# Fitting a nanobody to a strand and helix of a streptococcal acyltransferase

A site that places an exposed β-strand beside a helix poses a mixed chemical problem: backbone groups need hydrogen-bond partners, aliphatic side chains need cover, and nearby charges need water or a counterpart. The target here was such a surface on a Streptococcus protein classed as a sortase and related acyltransferase.

Target sequence: MDEFASRIEKTLEKFPYLVAVEEGAFVGYAYASTYYARAAYDWTVELSVYIQQEARGKGIGTLLYNALERELTARGFKNFLACIALPNPASIALHEKRGYEQVAHFKKVGYKFDTWHDIVWLQKSLVGKQNED

Starting nanobody: QVQLVESGGGLVQSGDSLRLSCTASGRISDFDFVGWYRQAPGKRRELVADIPGDNLKIYADSVKGRFTISRDNTKDTVYLQMNSLKPEDTAVYYCNAVILKLEEDYWGKGTQVTVSS

Here is the predicted structure of the unmutated complex.
Amino acid sequence: MDEFASRIEKTLEKFPYLVAVEEGAFVGYAYASTYYARAAYDWTVELSVYIQQEARGKGIGTLLYNALERELTARGFKNFLACIALPNPASIALHEKRGYEQVAHFKKVGYKFDTWHDIVWLQKSLVGKQNED
Amino acid sequence: QVQLVESGGGLVQSGDSLRLSCTASGRISDFDFVGWYRQAPGKRRELVADIPGDNLKIYADSVKGRFTISRDNTKDTVYLQMNSLKPEDTAVYYCNAVILKLEEDYWGKGTQVTVSS
């Protein structure tokens, strides 16, 4: 609880934090955060998205990522990363449709609910692509 | 060439409301995104609210529940209703419209909102 509130406050100081509302009701959010706090990684961010269960399958994640990525690109960021705990085919499909590619697979690195889980990292890089597409 | 003209800014006190309007010289329904950004002195410009479709609205977390974006396609106008204003909402507010496929990005000249305590 306290850590989550602190994370929102620090994200609001540096990065976009976007909330989706449908007919007056909260349906999801997306935000960016520091990938690694050394200057060499200043142009790299990790992106996160959450859609309420009842609102999934309506393209809301795509719309949130459209707005988030446009804001991050305008701010000069060059690498967008997503860390996805497996299994999560919906999240993987969302990112792949947007041009992210899997760049890492870490086996049994997370422990939650008495179970070890894998994670994958997906990356969308804008480095050297200013004049393409 | 589309022009965006903002209006409705001003000086108000904390807790007051303001309504911003942005009128386009072309059809606002032709854009993929239409919305509002703001820039406070010494800070980066940030997204405030965006309306990419009829039923979905996207807000910065800092304004959720206080600001409401809407549009009237018959008047080619987008609105930002700002309630419960705080001094940290002080900024120049810009209307923005985007056609992603054409990589066209249109900005108004901005309207100043100043909220005193």

All structures and effects described here came from computation, and none was measured in an experiment. Residues are numbered sequentially along each chain, not by an antibody scheme. Each design changed the current lead, initially the starting nanobody, and was compared with it.

## Ile58Tyr

Binder Ile58, in CDR2, lay against target Leu18, Leu63 and Leu64, where strand meets helix. With tyrosine there, predicted affinity was lower. No reliable binding geometry emerged, perhaps because a bulky, polar-tipped ring fitted poorly among the leucines.

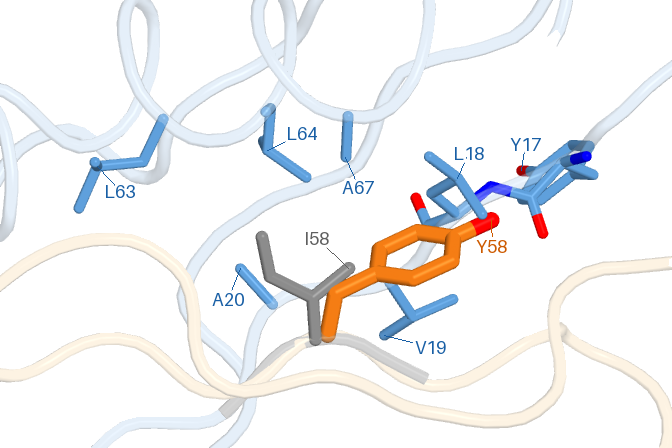
Ile58Tyr overlaid on the earlier pose near target Leu18, Leu63 and Leu64, with the old side chain gray, the new one orange and target residues blue. Dashes in these pictures mark polar contacts in a single prediction; some don't hold up in repeat predictions, and the text doesn't count them.

## Asn55Leu

Asn55 in CDR2 only grazed target Val21, Glu22 and Glu23. Changing it to leucine was predicted to be neutral, and the lead stood. Leucine rested against target Glu23 and formed a backbone hydrogen bond with it, but this acidic edge probably offered little reward for a hydrophobic group.

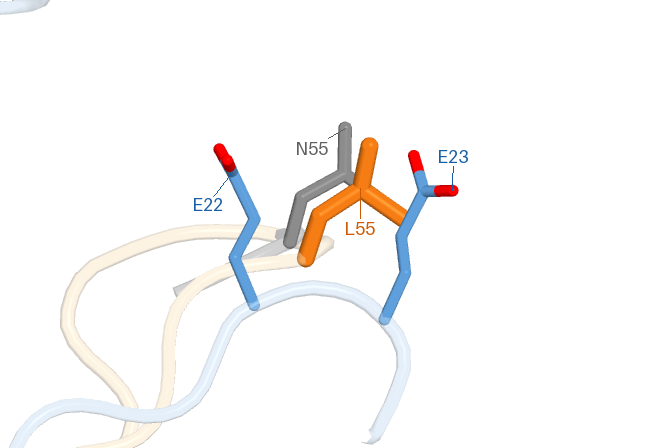
Asn55Leu beside target Glu22 and Glu23.

## Leu56Asn + Val98Arg

Leu56 in CDR2 covered target Ile60 and Leu63, while Val98 in CDR3 just reached target Arg70. With asparagine and arginine in their places, predicted affinity fell. The complex could not be modelled with confidence. Lost hydrophobic cover or repulsion between arginines could each have been responsible.

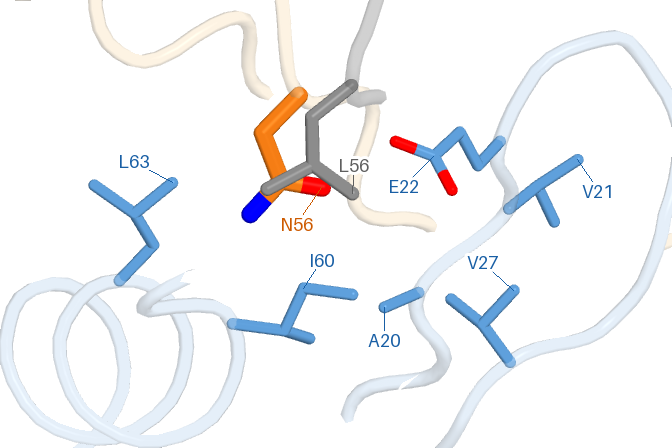
Leu56Asn overlaid on the earlier pose, near target Ile60 and Leu63.

## Asp50Asn + Ile58Asn

Both CDR2 residues became asparagine: Asp50, which brushed target Ala67, and Ile58, which sat among the target leucines. The pair was predicted to be deleterious. No dependable pose was found. An amide among leucines was a plausible cause, although the lost charge at position 50 may also have mattered.

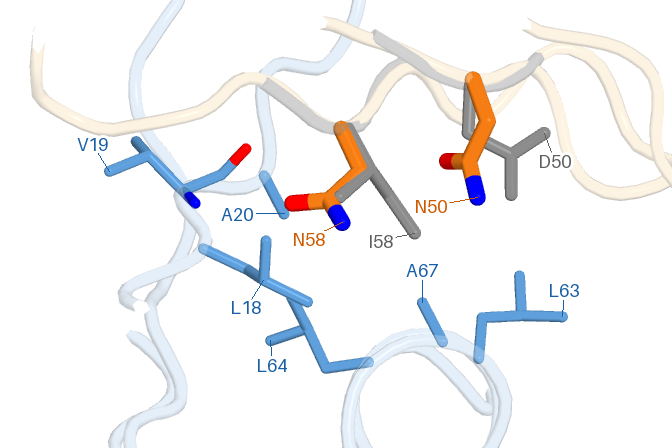
Asp50Asn + Ile58Asn overlaid on the earlier pose, near target Leu18, Leu63, Leu64 and Ala67.

## Leu56Ile

Binder Leu56, in contact with target Ile60 and Leu63, was replaced by its isomer. Predicted affinity rose sharply, and this design became the current lead. Isoleucine kept those contacts and also reached target Glu22. Since size and hydrophobicity hardly changed, branching at the β-carbon probably improved the fit or steadied the loop.

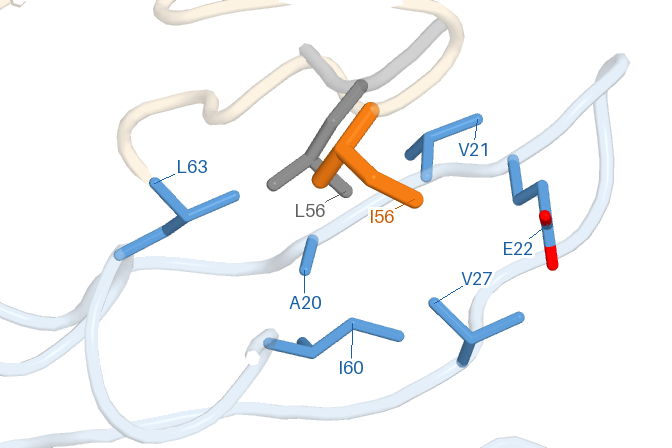
Leu56Ile among target Glu22, Ile60 and Leu63.

## Asp50Glu

Binder Asp50, marginally in touch with target Ala67, was lengthened to glutamate. Predicted affinity was essentially unchanged, so the change was not kept. Glu50 formed a salt bridge with target Arg70, but binder Asn96 lost its hydrogen bond and Asp105 its salt bridge to that residue. The arginine appeared simply to have traded partners.

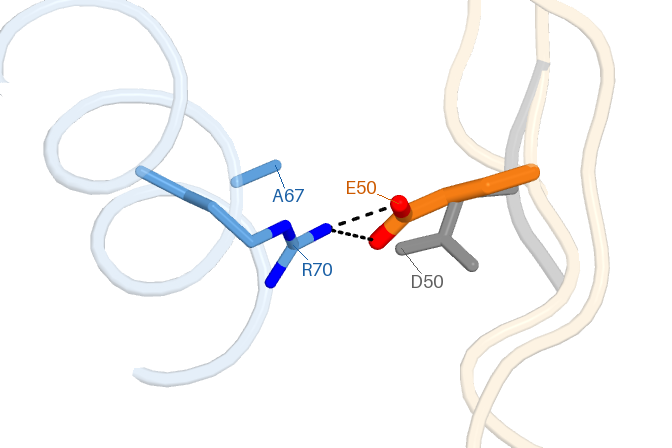
Asp50Glu with target Ala67 and Arg70.

## Ile56Arg

Arginine replaced binder Ile56, which nestled against target Glu22, Ile60 and Leu63. Predicted affinity was much lower. The model gave no trustworthy placement. Despite the nearby glutamate, a long charged chain was probably a poor substitute on this largely hydrophobic patch.

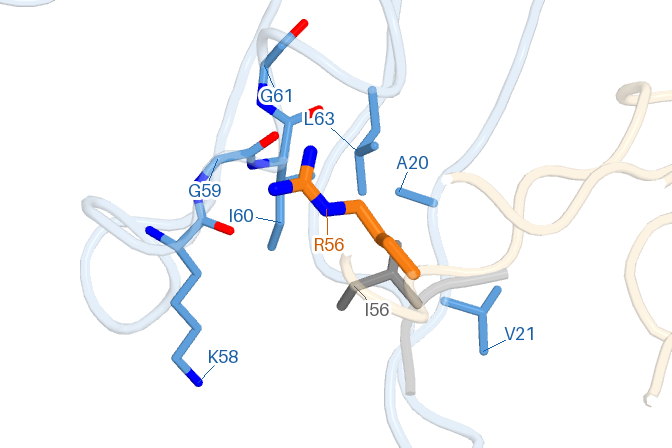
Ile56Arg overlaid on the earlier pose, near target Lys58, Ile60 and Leu63.

## Tyr59Asp + Asn96Thr

Tyr59 in CDR2 paired its backbone with target Val19 and leaned on Val21; Asn96 in CDR3 hydrogen-bonded to target Arg70. Substituting aspartate and threonine was predicted to be strongly deleterious. The binding mode became uncertain. A charge beside the valines or a weakened link to the arginine could explain the loss.

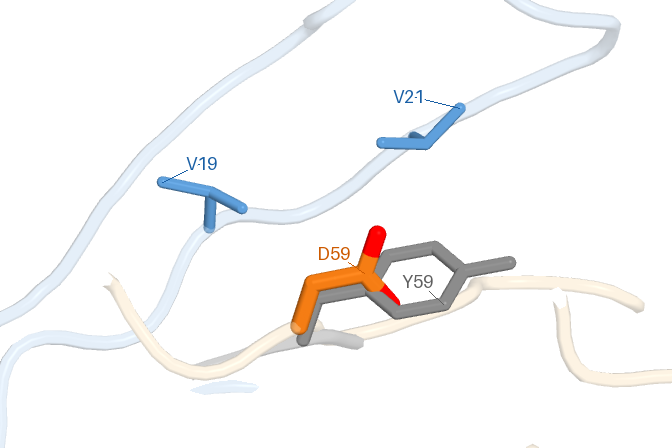
Tyr59Asp overlaid on the earlier pose, beside target Val19 and Val21.

## Lys57Arg + Val98Gln

Lys57 in CDR2, backbone-bonded to target Val21, became arginine, and binder Val98, at the fringe of target Arg70, became glutamine. Predicted affinity was higher, and both changes entered the lead. Arg57 preserved the backbone bond, while Gln98 lay along target Arg70 and hydrogen-bonded to it. A neutral amide suits a guanidinium group, making glutamine the likelier contributor, though neither change was tested alone.

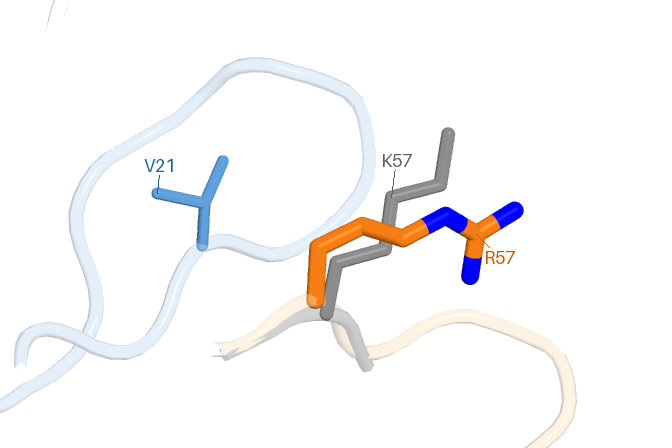
Lys57Arg next to target Val21.

## Ile56Leu

Binder Ile56, touching target Glu22, Ile60 and Leu63, was returned to leucine. Predicted affinity fell, and isoleucine stayed. Leu56 no longer reached target Glu22, and binder Ile58 lost touch with target Leu63, although framework Tyr37 gained contact with target Arg70. Side-chain shape here seemed to influence how neighbouring residues settled.

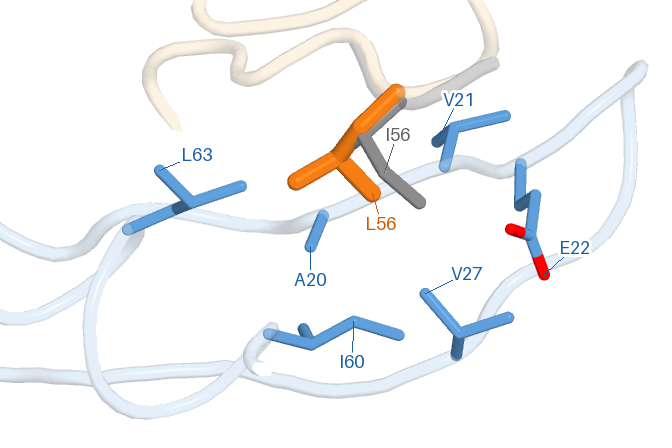
Ile56Leu among target Glu22, Ile60 and Leu63.

## Gly53Arg

Gly53 in CDR2 had no consistent contact with the target. Arginine at this position was predicted to be beneficial and was carried forward. It hydrogen-bonded to the backbone of target Lys58 and lay across Leu63, while binder Asn55 gained a hydrogen bond to target Glu22. Arginine's length probably let it cover hydrophobic surface while its tip found a polar partner.

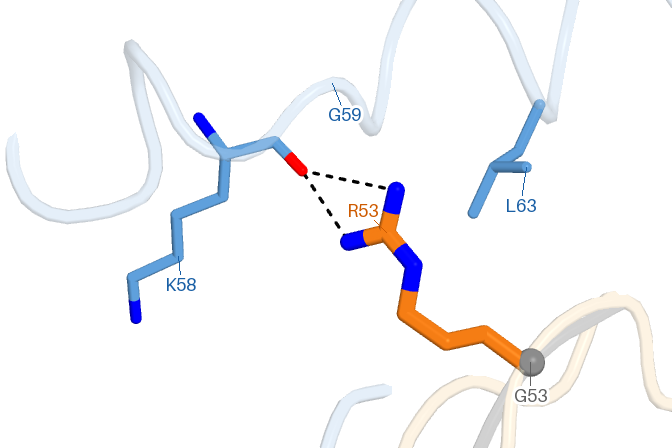
Gly53Arg with target Lys58, Gly59 and Leu63.

## Ile56Leu + Leu100Phe

Leucine again replaced binder Ile56, over target Glu22, Ile60 and Leu63, and phenylalanine replaced Leu100, a CDR3 residue with no lasting target contact. The combination had lower predicted affinity. Phe100 remained unengaged, Leu56 retained the isoleucine's partners, and binder Arg53 gained a salt bridge with target Glu22. These contacts did not explain the drop, though it matched the earlier preference for isoleucine.

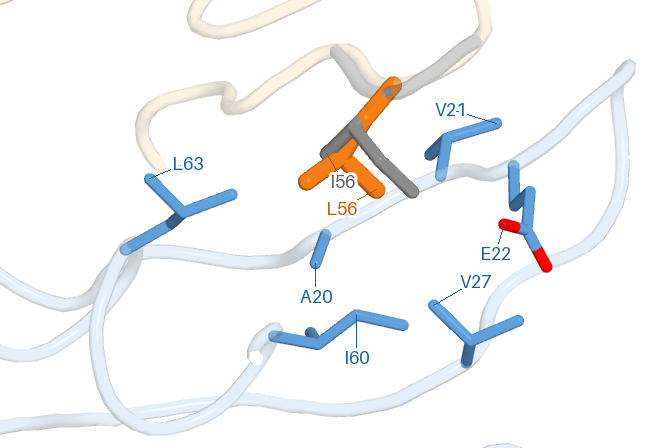
Ile56Leu shown with target Val21, Glu22, Ile60 and Leu63.

## Pro52Gly + Tyr59Ile

Pro52 in CDR2, resting on target Leu63, became glycine; binder Tyr59, engaged with target Val19 and Val21, became isoleucine. Predicted affinity fell steeply. Ile59 kept the tyrosine's contacts, but Gly52 made none that persisted. Binder Arg53 lost hold of target Lys58 and Leu63, and Asn55 of target Glu22. New contacts from binder Phe33 and Ile58 did not compensate. A loosened loop was a plausible explanation.

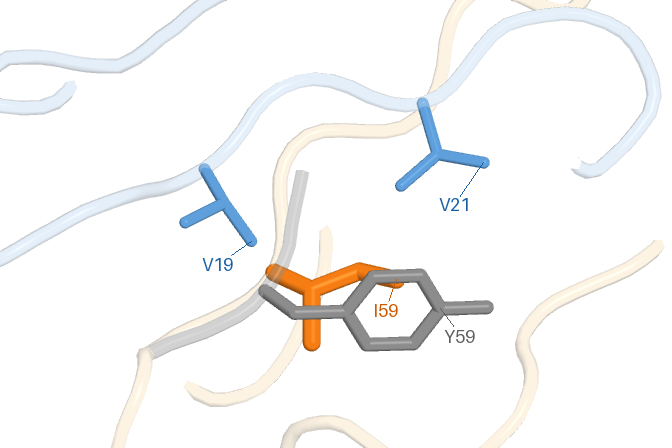
Tyr59Ile beside target Val19 and Val21.

## Arg57Tyr + Asn96Lys

Binder Arg57, backbone-bonded to target Val21, became tyrosine, and Asn96, a partner of target Arg70, became lysine. Together they were predicted to be deleterious. Tyr57 kept the bond and added contact with the valine, but Lys96 put a positive charge near target Arg70, which lost its hydrogen bond to binder Gln98. Bonds from binder Leu47 and Asn55 also disappeared, while Tyr37 gained one. Charge repulsion seemed the likelier cause.

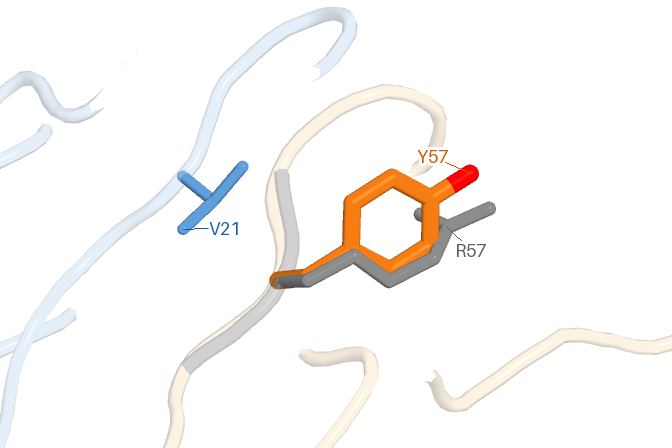
Arg57Tyr next to target Val21.

## Pro52Val + Asp105Ser

Valine replaced binder Pro52, over target Leu63, and serine replaced Asp105, the CDR3 salt-bridge partner of target Arg70. Predicted affinity was far lower. Val52 still touched target Leu63, but binder Arg53 no longer did. Ser105 had no steady partner, and binder Asn96 also released the arginine. Both regions were disturbed, so either change may have contributed.

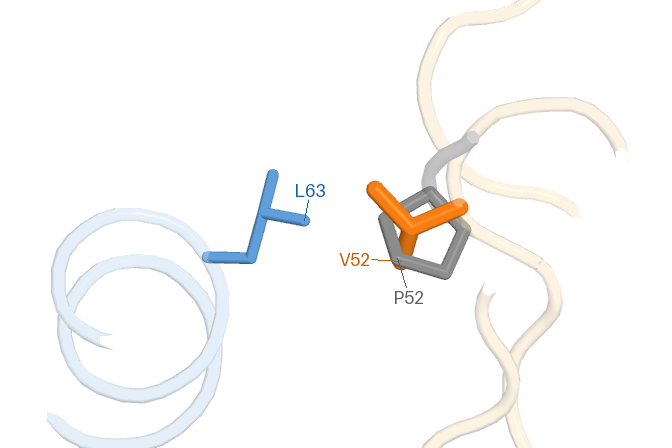
Pro52Val against target Leu63.

## Pro52Ile + Arg57Ser

Binder Pro52, on target Leu63, became isoleucine, and Arg57, paired with target Val21, became serine. A large fall in predicted affinity followed. Both replacements kept those contacts, and binder Phe33 reached target Leu63. However, binder Arg53 lost target Lys58 and Leu63, and Leu47 drew away from target Glu71. Every design lacking Pro52 had displaced Arg53, suggesting that proline positioned its neighbour, although each also carried a second change.

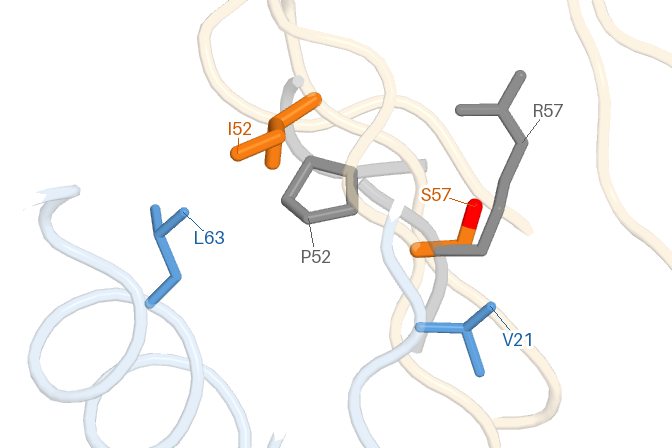
Pro52Ile + Arg57Ser with target Val21 and Leu63.

## The final lead and what the target asks of a binder

The best design was Gly53Arg + Leu56Ile + Lys57Arg + Val98Gln, with a confidently modelled interface and much higher predicted affinity than the starting nanobody.

Final sequence: QVQLVESGGGLVQSGDSLRLSCTASGRISDFDFVGWYRQAPGKRRELVADIPRDNIRIYADSVKGRFTISRDNTKDTVYLQMNSLKPEDTAVYYCNAQILKLEEDYWGKGTQVTVSS

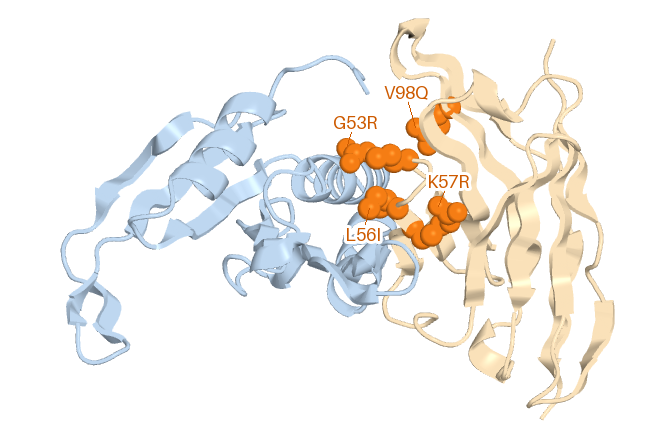
The final complex, with the target pale blue, the binder pale orange and side chains that differ from the start as orange spheres.

The predictions favored aliphatic cover for target Leu18, Ile60, Leu63 and Leu64, supplied by isoleucine at binder positions 56 and 58. Isoleucine outperformed leucine at 56, and designs with polar, charged or aromatic replacements at these positions all fared worse. Arginine at binder 53 extended the cover and reached the target backbone, apparently supported by Pro52.

Along the strand, binder Arg57, Tyr59 and Asp61 made backbone hydrogen bonds with target Val21, Val19 and Tyr17. Those at 57 and 59 survived several side-chain changes, but keeping them did not ensure good predicted affinity.

Around target Arg70, the predictions favored neutral amides at binder 96 and 98 and a carboxylate at 105. They argued against placing positive charge beside that arginine, removing Pro52 or the cover on the leucines, and adding a salt bridge that merely displaces existing partners.